Student: Our target is a DUF2543 domain-containing protein from Photobacterium: MDSSEFKSVKREISGTVNDIFDDFEESNSRLPTMEEFQVIIADAASHYLGPIDQNAVDGINANLERQRIREKLLWDAAAEQEVAIRKRRDNDG

The starting design is a 93-residue minibinder: NNSRGSLTAVLYAGMFIILNALILGALMGKKLKKKILKKAKKKMRKMVKENLGDKDAKYIIDIVEDYTDMIEENGDKDDKMEKAEAKKIKKEQ

Backbone model:
């Protein structure tokens, strides 16, 4: 997609988001929550960028979960090292 | 094969990362909100770049960050509207 096409697509998505947002507010007598707004943006984008590819979502979620697990392992290792450092200070003192 | 469906999926995942940070930031206070959101933007950009080519990644990041800015601005307006509406209800009692 070239820059000119993207600018047009972005404008069209924005217009569709505004239309869905206004319909939501009228129908529900409240503003959408942040989670509801995410769905509105995704719905609007799907009209111009194509329907969500579930395999792509699953792949992204799997990568994010692996990253979360790796971060937890690093955090747990750092916490265990901190305990060991305190034990050395106590013994020295 | 369906790069358009992948664009929508990456956009959705990018918004998910940002919205989780905004919810956590709302719980943690304004100073921490700014730091949490800055970190979330970096995480979102990394995820998008890992899943898309450079040109498409730039486009999706642009959309996500524009909506992040809109959500922050609208959140401030929503807070003001909620306070005004709460005053109105309290006055009617």

How does it sit on the target?

Tutor: Binder helix 1 runs along target M34, Q38, I41, L49, I52 and A56, while helix 2 touches target I60. Helix 3 reaches target M1, F6, V17 and F37, and its D62 and D66 form salt bridges with target K10. All structures and outcomes here are a model's predictions, plausible but unverified by measurement.

Student: With the start as our reference, can a design with N to H at position 51 and Y to F at position 59 out-bind it?

Tutor: No, it is predicted to fall short, and its placement is uncertain. Binder N51 only grazes the target, but Y59 hydrogen-bonds to the backbone of target M1 and S3. Losing the tyrosine hydroxyl may matter, though neither mutation is isolated.

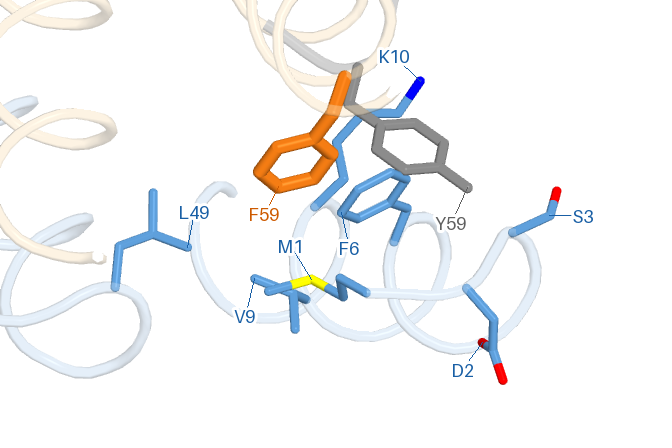
Y to F at position 59 near target M1, S3 and F6, with the old side chain gray, the new one orange and target residues blue. Here and below, any dashes link polar atoms that lie close in one sampled model; the text follows the consensus of the predictions, so the two can differ.

Student: What is the impact of S to L at position 6?

Tutor: Predicted binding strength increases greatly, making this the reference. Both side chains merely brush target D53 and A56, so contacts don't explain the gain. Leucine favors helices more than serine does and may steady helix 1.

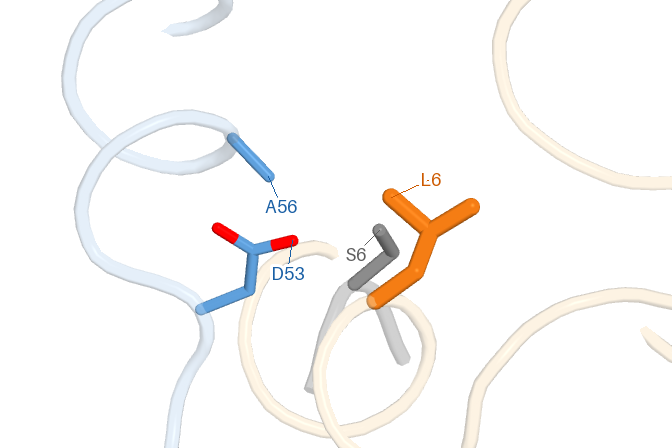
S to L at position 6, beside target D53 and A56.

Student: Does the design with M to D at position 15 and I to V at position 63 bind more tightly than the reference?

Tutor: No, predicted binding is far weaker, with no reliable pose. Binder M15 rests on target I41, and binder I63 on target F6 and K10. Burying a charge and shortening a hydrophobic side chain could both hurt.

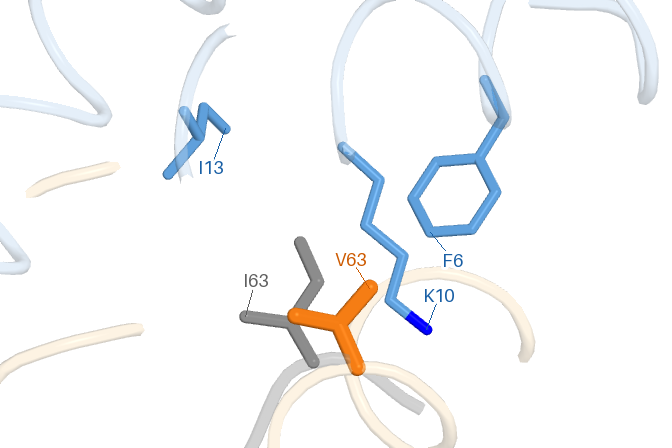
I to V at position 63, overlaid on the reference pose, with target F6, K10 and I13.

Student: What is the expected outcome of Y to L at position 12 and Y to L at position 67?

Tutor: Probably unchanged binding, so the reference stays. Binder L12 gives up packing against target Q38, I52 and V57 but gains I41, while binder L67 keeps target V17 and I41 and loses F37. New contacts from binder R4 and T8 may compensate.

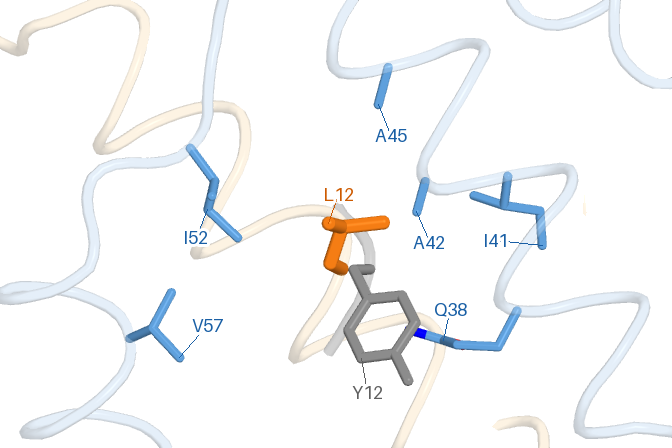
Y to L at position 12, among target Q38, I41, A42, I52 and V57.

Student: With Y to L at position 12 alone, does the design bind less or more avidly?

Tutor: Far less avidly, the model predicts. Leucine again misses target I52 and V57, and now the backbone hydrogen bond to target Q38 goes too. Tyrosine's reach seems useful, though the contacts don't fully explain why also changing position 67 offsets its loss.

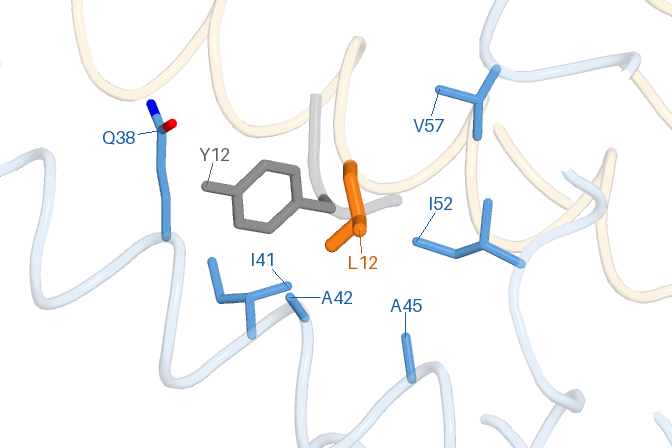
Y to L at position 12, with target Q38, A42, I52 and V57.

Student: Do L to N at position 6 and I to Q at position 63 compromise recognition of the target?

Tutor: Yes, predicted recognition suffers badly, and no dependable pose emerges. Asparagine is a poorer helix former than leucine, and glutamine brings a polar amide to the ring of target F6. Either could be responsible.

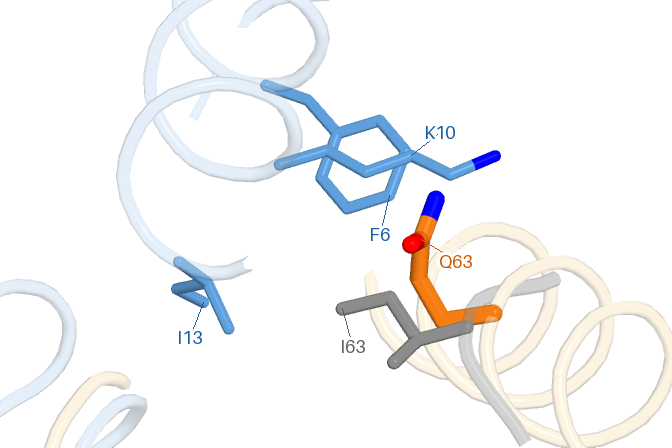
I to Q at position 63, overlaid on the reference pose, near target F6, K10 and I13.

Student: Can L to K at position 11 with K to R at position 55 beat the reference?

Tutor: No, predicted binding falls far short, and the binder cannot be placed confidently. Binder L11 lies near target I41, A45 and L49, nonpolar surroundings that probably disfavor a charge. Arginine might also disturb binder K55's hydrogen bond to the backbone of target M1.

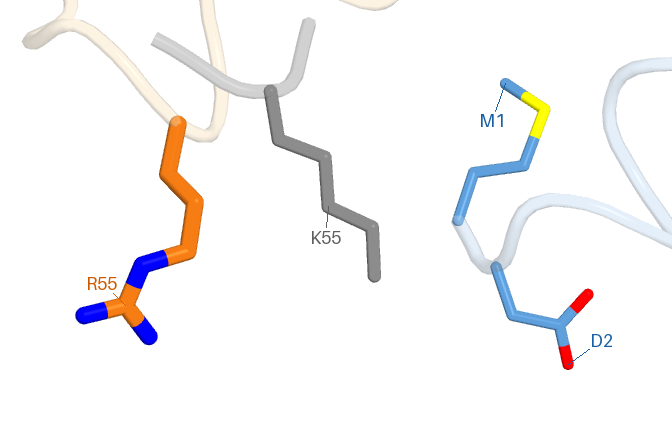
K to R at position 55, overlaid on the reference pose, beside target M1 and D2.

Student: How do Y to L at position 12 and K to R at position 43 affect binding strength?

Tutor: It is predicted to drop sharply, leaving the pose unresolved. Binder K43 only skims target L64 and Q67. The position 12 mutation is costly alone, so it could account for this result.

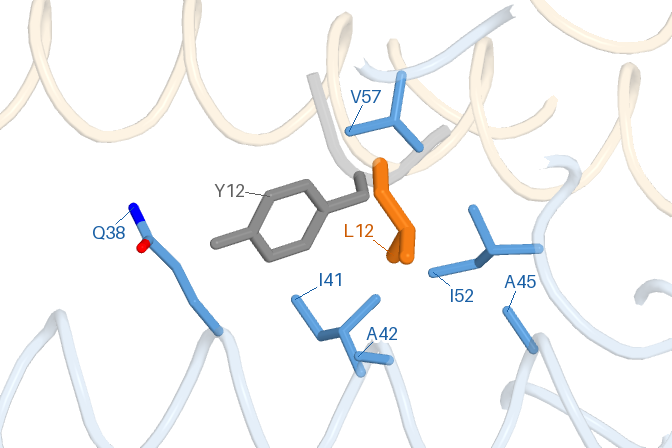
Y to L at position 12, near target Q38, I41, I52 and V57.

Student: Is binding tighter with A to R at position 9 and Y to F at position 59?

Tutor: No, computed binding is much weaker, without a trustworthy pose. Binder A9 sits against target A56, where a long, charged arginine may not fit. Phenylalanine again removes the hydroxyl near the target's N-terminus.

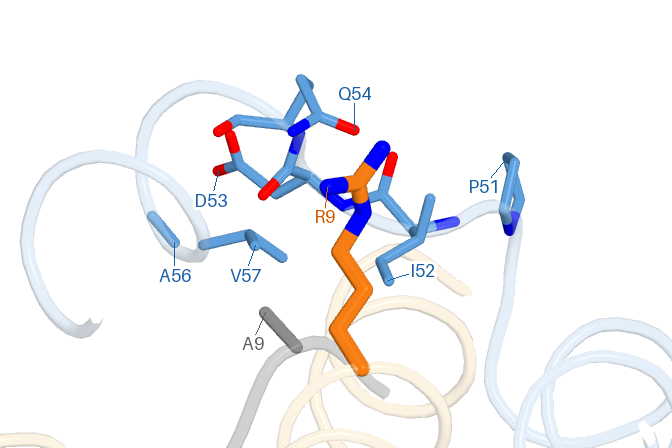
A to R at position 9, overlaid on the reference pose, with target I52, D53, A56 and V57.

Student: What should we expect from L to H at position 6 and Y to N at position 67?

Tutor: Probably greatly diminished binding. Binder Y67 covers target V17, F37 and I41, whereas the small, polar asparagine hardly reaches the surface. Histidine keeps the faint contacts at position 6 but may forfeit leucine's benefit.

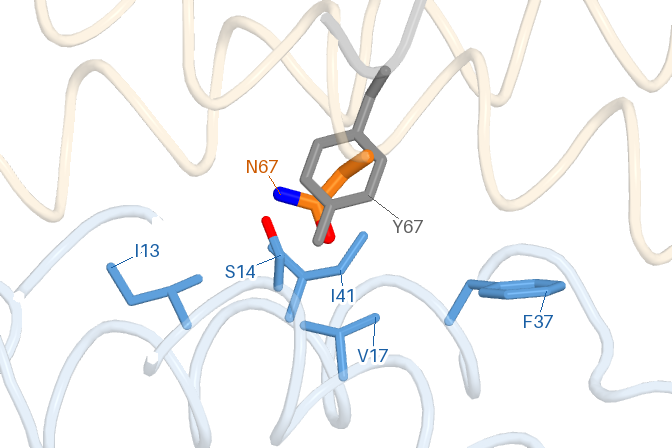
Y to N at position 67, with target V17, F37 and I41.

Student: Does the design with G to I at position 5 and Y to I at position 59 bind less or more avidly?

Tutor: Much less avidly, by prediction, and its position is unclear. Binder G5 makes a backbone-to-backbone hydrogen bond with target D53, a close approach that a branched side chain could block. Position 59 also loses the ring that lies against target F6.

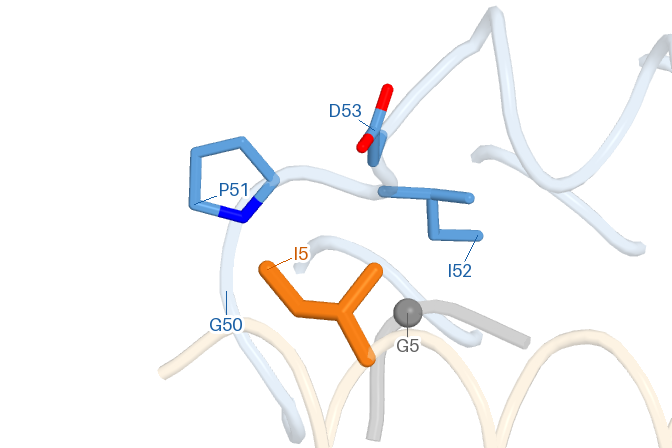
G to I at position 5, beside target G50, P51, I52 and D53.

Student: Do T to V at position 8 and D to F at position 78 compromise recognition?

Tutor: No, predicted recognition improves, and both mutations join the reference. Valine gives up threonine's hydrogen bond to target G50 but adds packing against target A42, A45 and L49. On binder helix 4, D78 has no stable contact, whereas F78 meets target F21, M34 and F37. Either hydrophobic gain could contribute.

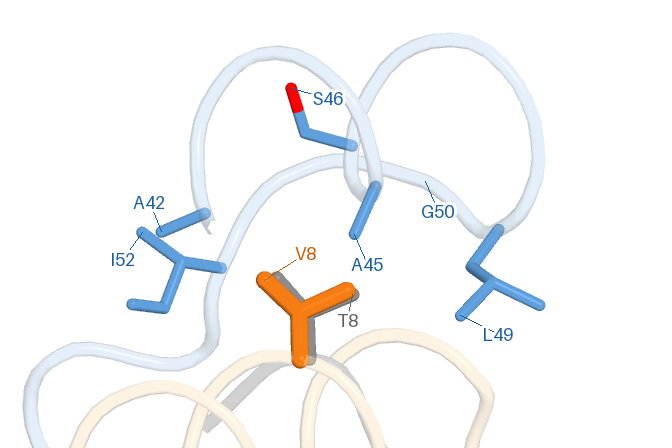
T to V at position 8, among target A42, A45, S46, L49 and I52.

Student: Can a design with A to I at position 9 and D to N at position 62 out-bind that reference?

Tutor: No, it is predicted to fall far short. Binder I9 gains target I52 and I60, but binder Y12 loses target I52 and V57, suggesting crowding. Asparagine also reduces the salt bridge with target K10 to a hydrogen bond.

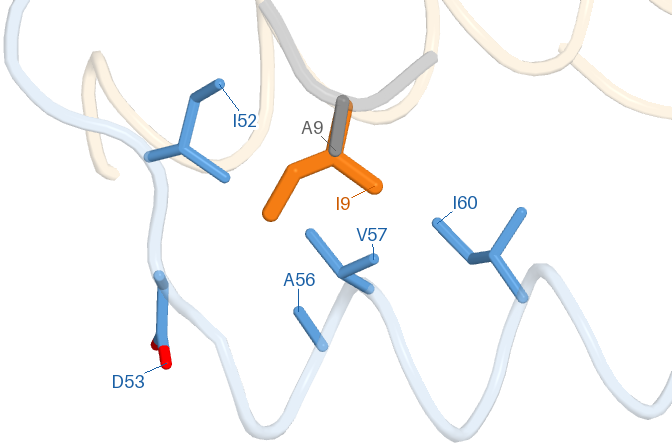
A to I at position 9, near target I52, A56, V57 and I60.

Student: What is the impact of F to K at position 16 and E to F at position 82?

Tutor: Modelled binding strength increases, and both mutations carry forward. Binder K16 keeps the packing against target Q38 and adds a backbone hydrogen bond to it. Position 82 still meets target M34, which plausibly prefers a ring to a carboxylate. Binder Y67 also gains a hydrogen bond to target N18, so the credit is hard to assign.

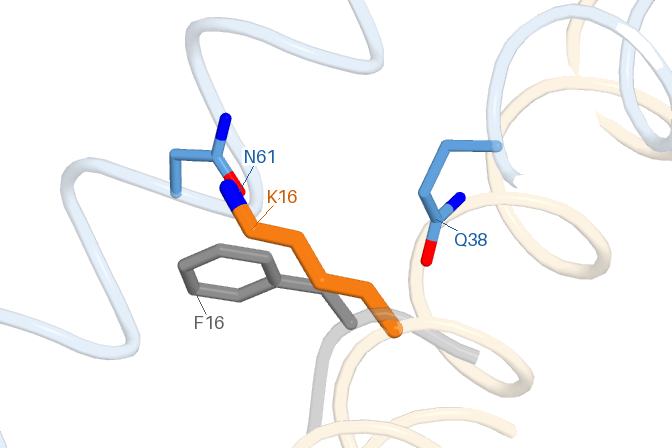
F to K at position 16, with target Q38 and N61.

Student: Do V to A at position 10 and Y to L at position 59 tighten binding?

Tutor: No, predicted binding is far weaker. Position 10 just grazes target I60 either way. Binder L59 still touches target M1 and F6 but loses the hydrogen bond to M1's backbone, again hinting that the hydroxyl matters.

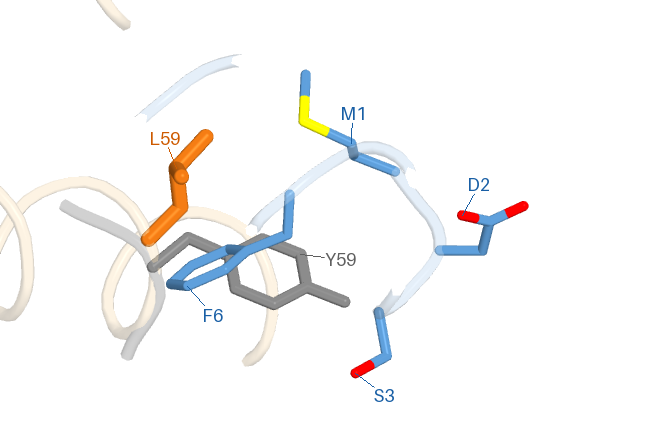
Y to L at position 59, beside target M1, D2, S3 and F6.

Student: What is the expected outcome of D to L at position 56?

Tutor: Probably much diminished binding. Neither residue holds a lasting target contact, so there is no direct explanation. Binder Y67 loses target F37, perhaps because the aspartate helps position helix 3.

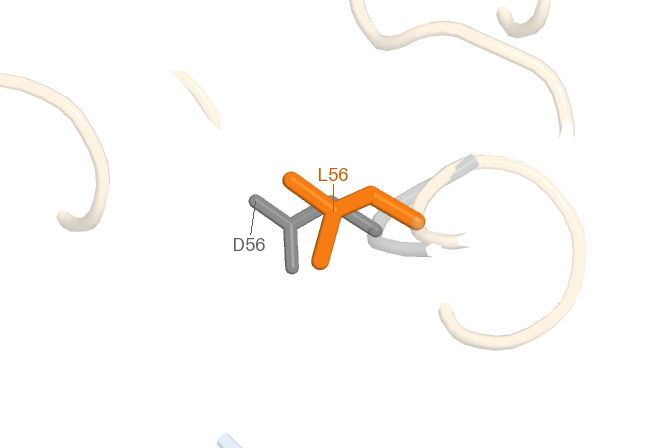
D to L at position 56, with no target residue close enough to draw.

Student: With R to M at position 4 and K to D at position 55, is binding less or more avid?

Tutor: Less avid in the model. Methionine keeps the contact with target L49 but cannot form arginine's salt bridge with target E5. Position 55 loses its light touch on target M1 and D2, and that acidic neighborhood may repel aspartate.

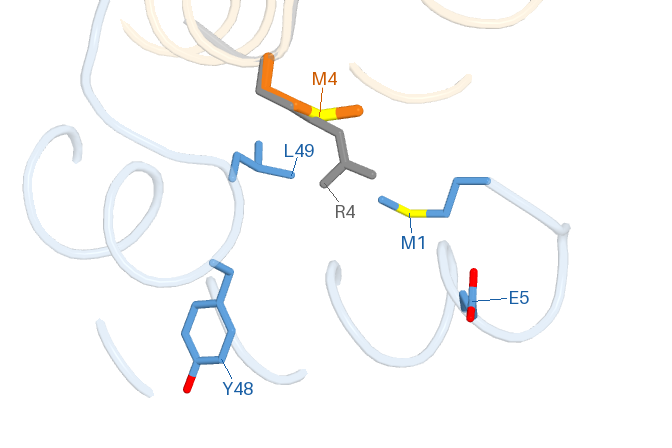
R to M at position 4, near target M1, E5, Y48 and L49.

Student: Does M to L at position 70 compromise recognition?

Tutor: No, predicted recognition is essentially unaffected, and the reference stays. Both side chains are hydrophobic and scarcely reach target N18.

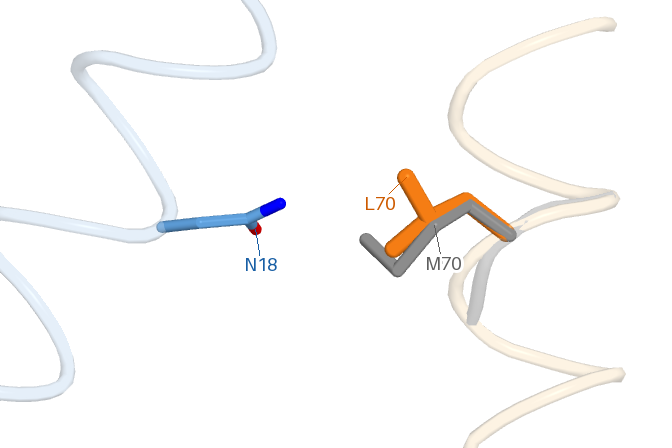
M to L at position 70, beside target N18.

Student: Can L to K at position 19 with D to P at position 62 beat the reference?

Tutor: No, computed binding falls far short. Binder K19 gains a hydrogen bond to target Q38 but loses leucine's contact with target F37. Proline removes the salt bridge with target K10 and may distort helix 3.

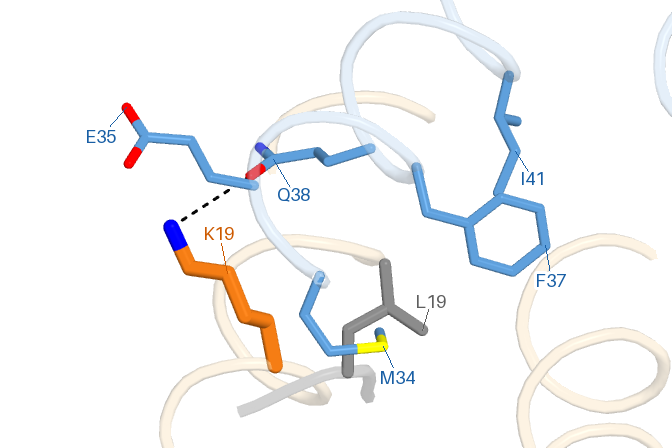
L to K at position 19, among target M34, E35, F37 and Q38.

Student: Which design comes out best overall?

Tutor: The one combining S to L at position 6, T to V at position 8, F to K at position 16, D to F at position 78 and E to F at position 82. Its interface is confidently modelled, and it is predicted to bind far better than the start.

Its sequence is: NNSRGLLVAVLYAGMKIILNALILGALMGKKLKKKILKKAKKKMRKMVKENLGDKDAKYIIDIVEDYTDMIEENGDKFDKMFKAEAKKIKKEQ

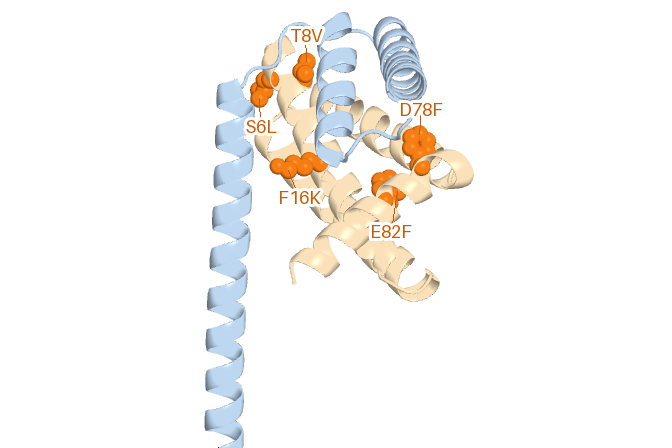
The final complex, with the target pale blue, the binder pale orange and side chains that differ from the start as orange spheres.

Student: What does this target want from a binder?

Tutor: The predictions favor hydrophobic coverage by binder V8, M15, L19 and I63, with F78 and F82 on the patch around target M34. They favor small residues at positions 5 and 9, tyrosine at 12, a large side chain at 67, and leucine at 6, whose benefit seems indirect.

Polar contacts complete the interface: binder R4 pairs with target E5, binder D62 and D66 with target K10, binder K16 with target Q38, and binder Y59 with the target's N-terminal backbone. Many of these preferences come from paired mutations, so they remain inferences.

The predictions argue against charges at positions 11, 15 and 19, bulk at 5 and 9, losing the hydroxyl at 59, and proline within helix 3. They also favor keeping binder D56, although it makes no steady contact with the target.